Fitting a Nanobody to a Greasy, Basic Patch on a TnpB-Family Protein

The target is an RNA-guided endonuclease TnpB family protein from an unclassified Exiguobacterium, possibly only one domain of it. The site poses a mixed chemical problem. Phe28, Phe64, Pro65 and Phe66 offer greasy surface, while Arg21, Arg27, Lys32, Arg102 and Arg103 surround it with positive charge, and Glu35 and Glu69 add negative spots. A binder must cover the first, answer the second and avoid clashing with the third. The binder here is a nanobody, numbered sequentially along the chain shown. All structures and outcomes are computed, and nothing has been tested in the laboratory.

Target sequence: MLKGYKYRLHPTAAQAEFLVRTIGCARFVYNKLLEDRIKIREEAKAGTGPKRKLPTPASYKPLFPFLAEADSLALANAKLHLDAAFAKFFAGTAGFPVFKSRRKARASYTTNNQHGTIRIEGDRVRLPKVGFIRFTQHRIFDGEIRSATVSMTKTGKFFVSLLVEQPDE

Starting nanobody, the first incumbent: QVQLQESGGGLVQPGGSLRLSCAASGSIFSFSDDGWYRQAPGKQREPVAISLLMIAIFYAEPVKGRFTISRDNAQNKVYLQMNSLKPEDTAVYYCWLDGFSPLHDSWGQGTQVTVSS

Co-folded model of the target and the binder:
């Protein structure tokens, strides 16, 4: 079964800057993809120009090169989150997806474990691209870490939620 | 429809300062991102300073420490403070404000900055 474990992160100033930048980039990509999806629908309705595919997160980097500074898996997860929001909309279980604002959006990003890119060693947790960050582990778990969601509070505190696959109890 | 108007460009000597201003003529959504791009003759438009909700701020390497982006939400204005200007900063500077709306113009008309002795 899958279970979430949330811990307080204690990043250095440089690590905190990376986390904040990745949060901002994940939100930006989510909003750009939503904007383009709306534009593609309107182009198809109007019959203007050839049909075009929804861009990938990476396709935004030529005009928005700052996206290369972020965890690229966070950008990929932003697309997956938008895809899920549209799936719920078409299923009739949610409204049309909305743009993420500072007030309305959680300050977070999600990333994935790829052959040990997320792991715990002592009082540190490794996250993709940013490396090992000090954290407070008040709970010990067994199982395989599948993904991590990094969040920041309004007071600038950082947390990580680890999604862990464990044997059924 | 939101329109963007830049101001504050002009001719300045090397080492001088300018403050660019960008005013929006309509409603700005609270989720808008903002920034400044520049384009020198014969070159592609490039980002100079980017602010993702004033949380994540990025500067192009040649301008780090010299340029500062800021935003006044009450006046719907974005600023670029440009200090220690160099001849290689000569370009048309464009305000970029992305409201993530298909009916919104994301770019201003541009303002010329010329750094010359």
């Amino acid at each position: 079964m899958l279970k979430g474990y949330k811990y307080r992160l204690h990043p250095t100033a440089a690590q905190a800057e990376f986390l904040v930048r990745t949060i901002g980039c994940a939100r930006f990509v989510y909003n750009k993809l939503l904007e383009d999806r709306i534009k593609i629908r309107e182009e198809a309705k109007a019959g203007t120009g050839p049909k075009r595919k929804l861009p990938t997160p990476a396709s935004y980097k030529p005009l928005f090169p700052f996206l290369a500074e972020a965890d690229s898996l966070a950008l990929a997860n932003a697309k997956l989150h938008l895809d899920a929001a549209f799936a719920k909309f078409f299923a009739g279980t949610a409204g049309f997806p909305v743009f993420k604002s500072r007030r309305k959006a959680r300050a977070s990003y999600t990333t994935n474990n790829q052959h040990g890119t997320i792991r715990i060693e002592g009082d540190r947790v490794r996250l993709p691209k940013v490396g090992f960050i000090r954290f407070t582990q008040h709970r010990i778990f067994d199982g395989e870490i599948r993904s991590a969601t990094v969040s920041m509070t309004k007071t600038g505190k950082f947390f990580v939620s680890l999604l862990v696959e464990q044997p059924d109890e | 429809q939101v329109q963007l108007q830049e101001s504050g460009g002009g001719l300045v000597q090397p080492g001088g300062s300018l403050r660019l201003s960008c005013a929006a003529s309509g409603s700005i959504f609270s989720f808008s991102d903002d920034g400044w791009y520049r384009q020198a003759p014969g070159k592609q438009r490039e980002p100079v300073a980017i602010s993702l909700l004033m949380i994540a701020i990025f500067y192009a390497e040649p301008v780090k420490g010299r340029f500062t982006i800021s935003r006044d939400n009450a006046q719907n204005k974005v600023y670029l403070q440009m200090n220690s200007l160099k001849p290689e900063d000569t370009a048309v500077y464009y305000c970029w404000l992305d409201g993530f709306s298909p009916l919104h113009d994301s770019w201003g008309q541009g303002t010329q900055v010329t750094v010359s002795s």

1. Problem: In the incumbent, Ile55 (CDR2) lies against target Arg102, and Trp96 (CDR3) covers target Phe28 and Phe64. What happens with Ile55 to Trp and Trp96 to Asn together?
Solution: The pair is computed to be strongly unfavorable, and the incumbent stays. The model settles on no reliable bound pose. A likely reason is that small, polar Asn cannot replace Trp's aromatic surface, though the pair does not separate the two mutations.

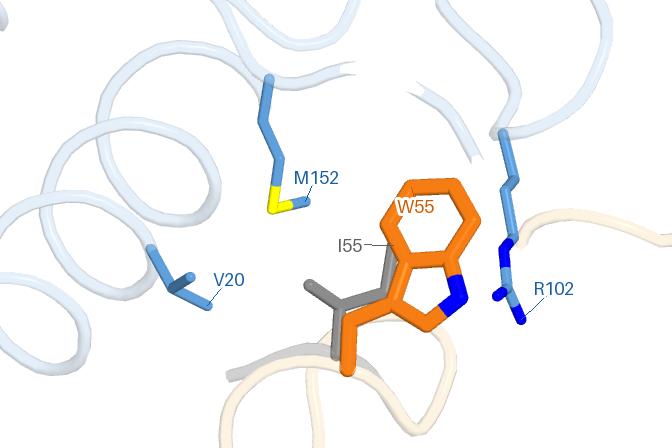
Ile55 to Trp, laid onto the earlier design's pose, with target Val20, Arg102 and Met152 (old side chain gray, new one orange, target residues blue). Dashes in these pictures mark polar contacts in a single prediction; the discussion ignores those that don't recur across predictions.

2. Problem: Ser30 (CDR1) has no steady target contact, Ile50 (CDR2) rests on target Phe66, and Pro102 (CDR3) touches target Lys39. Can the incumbent take Ser30 to Tyr, Ile50 to Leu and Pro102 to Thr?
Solution: Predicted affinity decreases greatly, so the incumbent is kept. No trustworthy pose emerges. Ile to Leu is a mild change and Ser30 had little to lose, so the contacts do not explain the size of the drop.

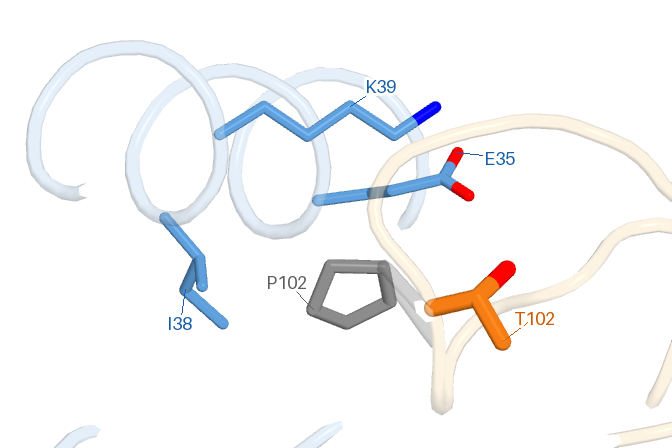
Pro102 to Thr, laid onto the earlier design's pose, with target Glu35, Ile38 and Lys39.

3. Problem: Phe31 (CDR1) makes a backbone hydrogen bond to target Arg27 and lies against target Ser101. Phe100 (CDR3) touches target Phe28, Asn31, Lys32 and Phe99. Do Phe31 to Leu, Phe100 to Val and Ser30 to Thr, at a position without steady contact, improve matters?
Solution: The modelled interaction gets weaker, and the incumbent holds. Leu31 touches target Ser101 and Arg102, but Val100 only grazes Phe99. Binder Asp105 gains a salt bridge with Lys32, yet sits near like-charged Glu35, and Pro102 loses Lys39. Val is probably too small to replace Phe100.

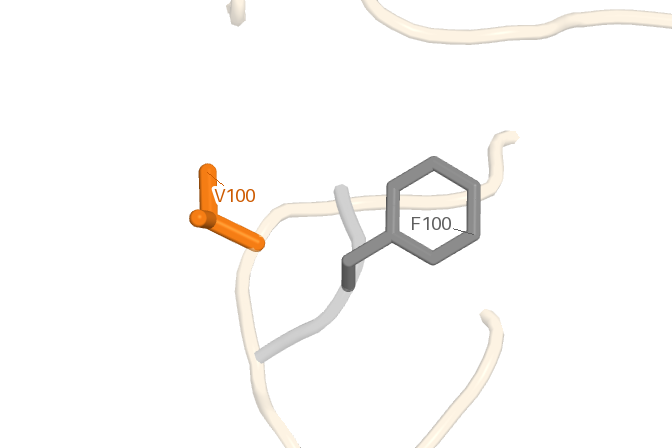
Phe100 to Val, with the old binder laid onto the new pose; no target residue is close enough to be drawn.

4. Problem: Asp33 (CDR1) forms a salt bridge with target Arg27, Ile50 rests on target Phe66, and Phe58 (CDR2) covers target Arg21, Phe66 and Glu69. How does the incumbent respond to Asp33 to Leu, Ile50 to Leu and Phe58 to Tyr?
Solution: A large predicted loss follows, with no dependable pose, and the incumbent remains. Leu33 has no charge to offer Arg27, which may contribute, but three mutations share the result.

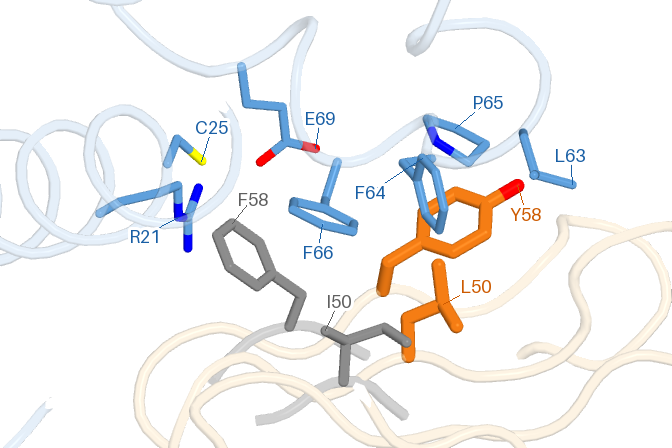
Phe58 to Tyr and Ile50 to Leu, with target Arg21, Cys25, Leu63, Phe64, Pro65, Phe66 and Glu69.

5. Problem: Ile50 rests on target Phe66, while binder Ser101 (CDR3) just grazes target Glu35. Would Ile50 to Thr and Ser101 to Arg suit the site better?
Solution: This mutant is computed to be highly unfavorable; the incumbent is unchanged. The model finds no convincing pose. Thr is more polar than Ile and probably suits greasy Phe66 less well, though Arg101 may matter too.

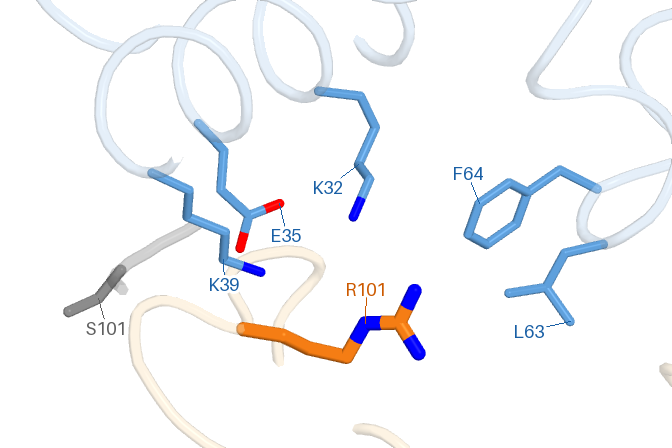
Ser101 to Arg, laid onto the earlier design's pose, with target Lys32, Glu35, Lys39, Leu63 and Phe64.

6. Problem: Asp33 pairs with target Arg27, and Trp96 covers target Phe28 and Phe64. Can Asp33 to Tyr and Trp96 to Val do these jobs?
Solution: The modelled interaction gets much weaker, and the incumbent survives. Again the pose is unreliable. The mutant gives up both a negative charge and a broad aromatic surface, a plausible cause that cannot be divided between the two.

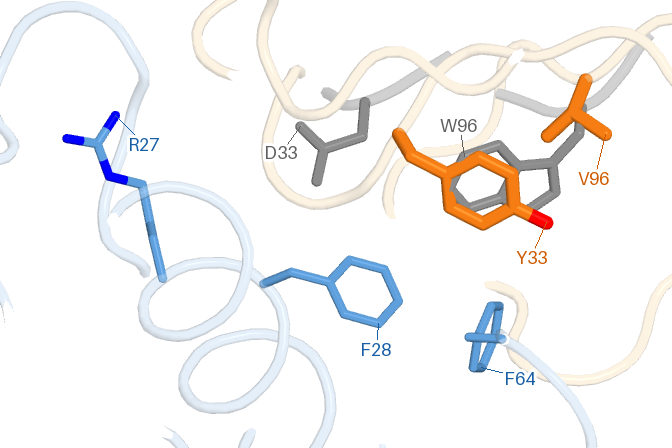
Asp33 to Tyr and Trp96 to Val, with target Arg27, Phe28 and Phe64.

7. Problem: Asp33 to Glu keeps the negative charge that faces target Arg27 but lengthens the side chain. Phe58 to Leu keeps a greasy group over target Arg21, Phe66 and Glu69 but removes the ring. Are these gentler mutations tolerated?
Solution: They bring a large predicted loss, and the incumbent stands. No firm pose is found. Perhaps length matters at position 33 and aromaticity at 58, but the mutant cannot say which counts more.

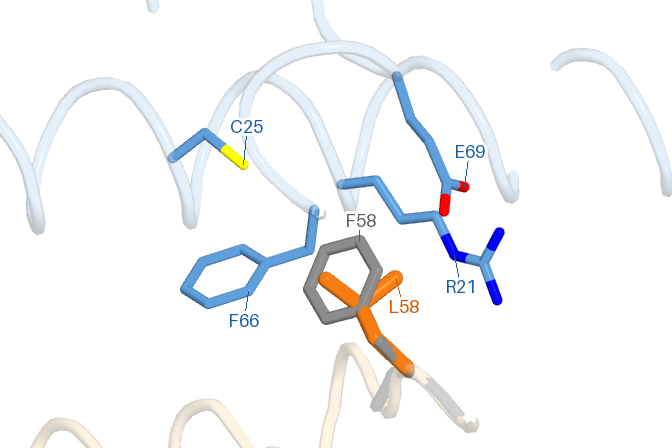
Phe58 to Leu, laid onto the earlier design's pose, with target Arg21, Cys25, Phe66 and Glu69.

8. Problem: Phe31 bonds through its backbone to target Arg27 and touches Ser101. Ala56 (CDR2) touches target Val20 and Arg21. Asp98 (CDR3) has a salt bridge with target Lys32 but lies near like-charged Glu35. What do Phe31 to His, Ala56 to Asn and Asp98 to Met achieve?
Solution: Predicted affinity decreases, and the incumbent stays in place. His31 only brushes target Arg103. Asn56 touches Val20 and hydrogen-bonds to its backbone, while Met98 lies against Phe28 and Lys32. Elsewhere, Leu103 gains Glu35 and Phe99, but Phe100 loses Phe28 and Lys32. Met98 offers greasy contact without any strong polar partner, which may be part of the cost.

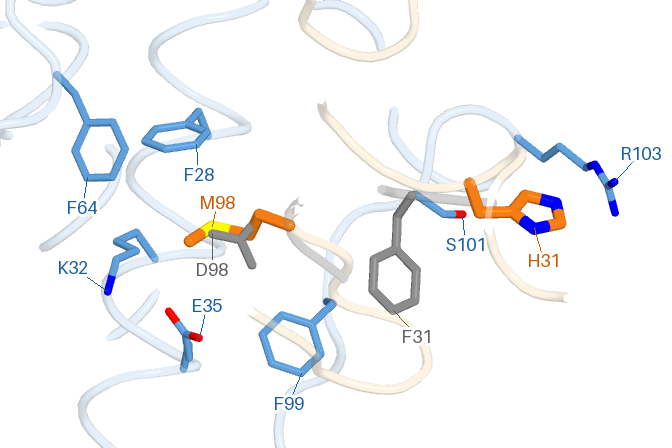
Asp98 to Met and Phe31 to His, with target Phe28, Lys32, Glu35, Phe64, Phe99, Ser101 and Arg103.

9. Problem: Three CDR3 residues change at once: Trp96 to Pro, over target Phe28 and Phe64; Phe100 to Trp, beside Phe28, Asn31, Lys32 and Phe99; and Pro102 to Ile, at Lys39. Does the loop still serve?
Solution: The mutant is computed to be very unfavorable, without a credible pose, so the incumbent continues. Pro lacks Trp's aromatic surface, a likely handicap, but the other two mutations may contribute.

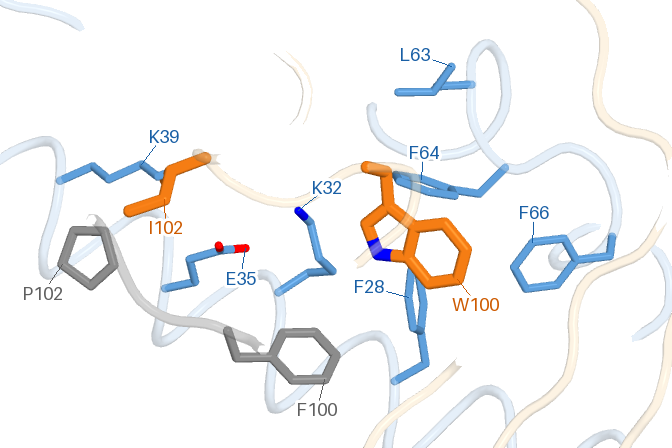
Phe100 to Trp and Pro102 to Ile, laid onto the earlier design's pose, with target Phe28, Lys32, Glu35, Lys39, Leu63, Phe64 and Phe66.

10. Problem: Ile55 lies against target Arg102, and Phe100 touches target Phe28, Asn31, Lys32 and Phe99. Can Ile55 to Gly and Phe100 to Leu manage with less bulk?
Solution: There is a predicted loss, and the incumbent is retained. The pose shifts: Gly55 just grazes Val20, and Leu100 keeps only Phe99. Met54 reaches target Ala107 and Asp105 pairs with Lys32, but binder Arg71 nears like-charged target Arg102. Reduced side-chain surface probably hurts.

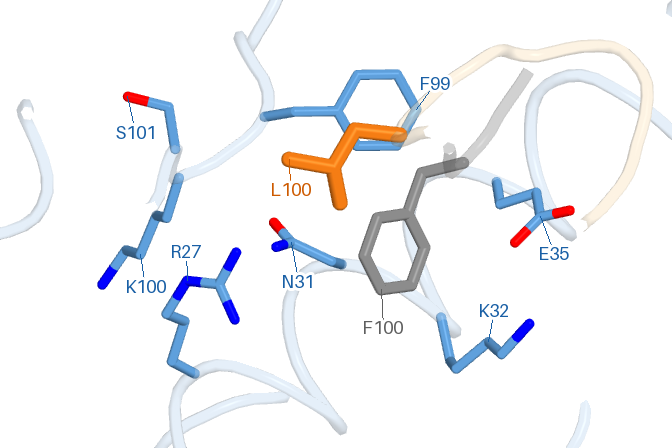
Phe100 to Leu, with target Arg27, Asn31, Lys32, Glu35, Phe99, Lys100 and Ser101.

11. Problem: Leu52 (CDR2) fills a spot formed by target Gly24, Cys25, Phe28 and Phe66, while Phe31 touches Ser101 and bonds through its backbone to Arg27. What follows from Leu52 to Pro with Phe31 to Tyr?
Solution: Predicted affinity decreases sharply, no sound pose appears, and the incumbent carries on. Pro is smaller and stiffer than Leu, so it may fill this spot poorly; the effect of Tyr31 is not isolated.

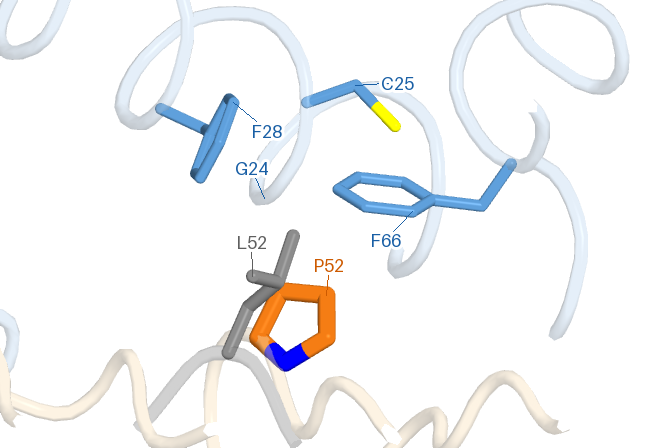
Leu52 to Pro, with target Gly24, Cys25, Phe28 and Phe66.

12. Problem: Asp98 balances a salt bridge to target Lys32 against like-charged Glu35, Phe31 has its contacts at Arg27 and Ser101, and Pro102 touches Lys39. Do Asp98 to Trp, Phe31 to Asp and Pro102 to Gly resolve the tension?
Solution: The mutant is computed to be favorable and becomes the new incumbent. Trp98 lies against target Phe28, Asn31, Lys32 and Glu35 and hydrogen-bonds to Glu35. Asp31 hydrogen-bonds to the backbone of target Arg102. Gly102 has no steady contact, and Phe100 trades Phe28 and Lys32 for Ser101. Trp98 probably helps by joining aromatic surface with hydrogen bonding, though the three mutations are untested apart.

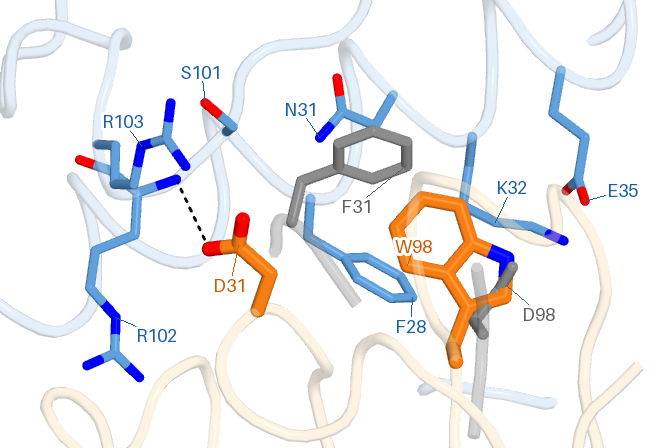
Asp98 to Trp and Phe31 to Asp, with target Phe28, Asn31, Lys32, Glu35, Ser101, Arg102 and Arg103.

13. Problem: In the new incumbent, Leu53 (CDR2) touches target Arg27 and Arg102, Ile57 (CDR2) bonds through its backbone to Arg21, and Phe58 covers Arg21, Cys25, Phe66 and Glu69. Do Leu53 to Thr, Ile57 to Ser and Phe58 to Trp strengthen this edge?
Solution: A large predicted loss results, and the incumbent stays. Thr53 touches Val20 and bonds through its backbone to Arg102; Ser57 keeps its backbone bond. Trp58 holds Phe66 and Glu69, with a hydrogen bond to Glu69. Asp31, Asp34 and Ser51 all gain polar links to Arg102, but Tyr37 loses its bond to Leu63 and Leu52 loses Phe28. These contacts do not account for so large a drop.

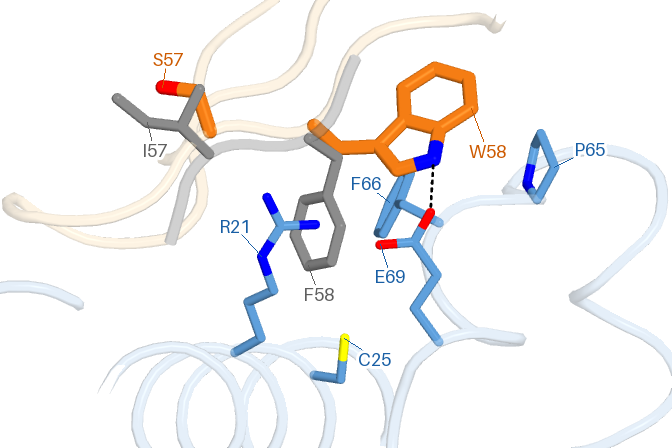
Phe58 to Trp and Ile57 to Ser, with target Arg21, Cys25, Pro65, Phe66 and Glu69.

14. Problem: Leu52 still fills the spot at target Gly24, Cys25, Phe28 and Phe66, and Leu103 (CDR3) touches Glu35 and Phe99. Are Leu52 to Met and Leu103 to Lys acceptable?
Solution: The modelled interaction gets far weaker, with no secure pose, and the incumbent is untouched. Met is more flexible than Leu and may fit less well, but Lys103 could equally be responsible.

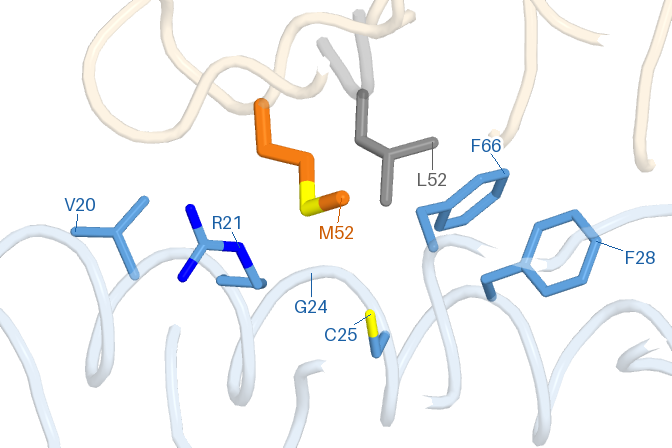
Leu52 to Met, with target Val20, Arg21, Gly24, Cys25, Phe28 and Phe66.

15. Problem: Neither Met54 (CDR2) nor Gly102 has a steady target contact. Can Met54 to Asn and Gly102 to Arg matter at all?
Solution: They bring a predicted gain, and this mutant is the new incumbent. Neither new side chain makes a steady contact; instead, neighboring Leu103 reaches target Ile38 and bonds through its backbone to Lys39. Polar side chains may simply suit these exposed positions, but the contacts do not settle why.

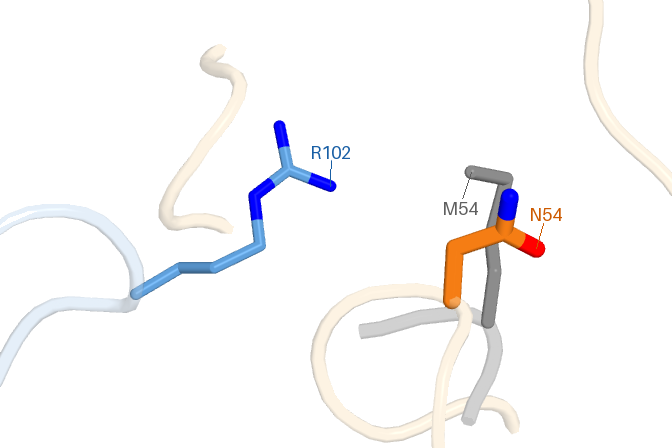
Met54 to Asn, with target Arg102.

16. Problem: Leu53 lies beside two positive target residues, Arg27 and Arg102, and Leu103 holds Ile38 and Lys39. What do Leu53 to Asp and Leu103 to Gly change?
Solution: Predicted affinity increases, and the mutant takes over as incumbent. Asp53 hydrogen-bonds to the backbone of target Arg102, while Gly103 only skims Glu35 and Phe99. Ile55 gains Val20 and Trp98 gains Phe99, although Trp98 loses Phe28, Phe100 loses Phe99 and Asp31 loses its bond to Arg102's backbone. A negative residue probably suits this basic corner, but Gly103's share is unknown.

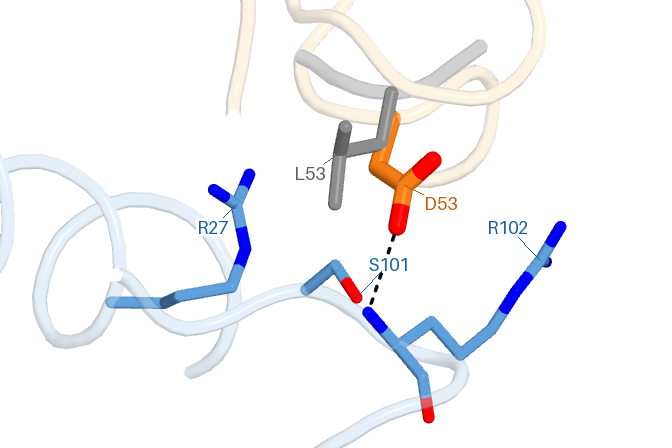
Leu53 to Asp, with target Arg27, Ser101 and Arg102.

This last mutant is the overall best, with a large predicted gain over the start. It carries Asp31, Asp53, Asn54, Trp98, Arg102 and Gly103.

Final sequence: QVQLQESGGGLVQPGGSLRLSCAASGSIFSDSDDGWYRQAPGKQREPVAISLDNIAIFYAEPVKGRFTISRDNAQNKVYLQMNSLKPEDTAVYYCWLWGFSRGHDSWGQGTQVTVSS

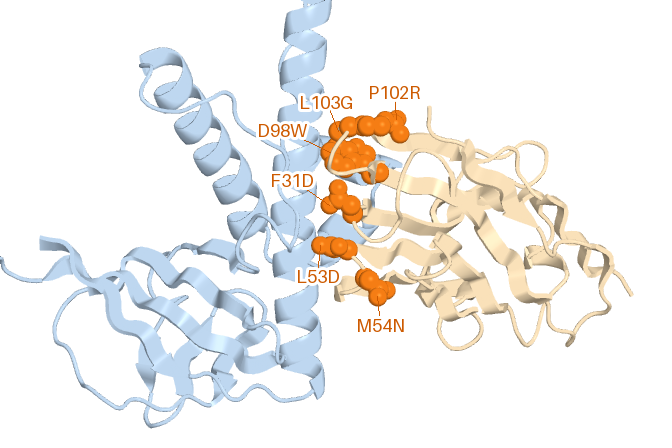
The whole final complex, target pale blue and binder pale orange, with side chains that differ from the start as orange spheres.

What this target wants from a binder, as far as the predictions favor anything, is a greasy core with acidic residues beside it. For the core, they favor keeping Ile50 and Phe58 near target Phe66, Leu52 in the spot between Gly24 and Phe66, and Trp96 over Phe28 and Phe64. Every replacement tried at these four positions sits in a mutant with a large predicted loss, though always alongside other mutations. Phe100 also looks worth keeping, since Val, Leu and Trp all appear in losing mutants.

Around that core, negative charge suits the arginines. Asp33 pairs with Arg27, and even Glu fails to stand in for it in the one pair tried. Asp31 ends in a salt bridge with target Arg103, and Asp53 holds the backbone of target Arg102; both arrived in improved mutants, but with company. At position 98, the predictions favor Trp, which meets Lys32 and Glu35 together, over Asp or Met. Position 102 needs no target contact, as Gly and then Arg both appear in improved mutants. The things to avoid are shrinking or swapping the core side chains, removing the charge at position 33, and assuming that added contacts mean stronger predicted binding.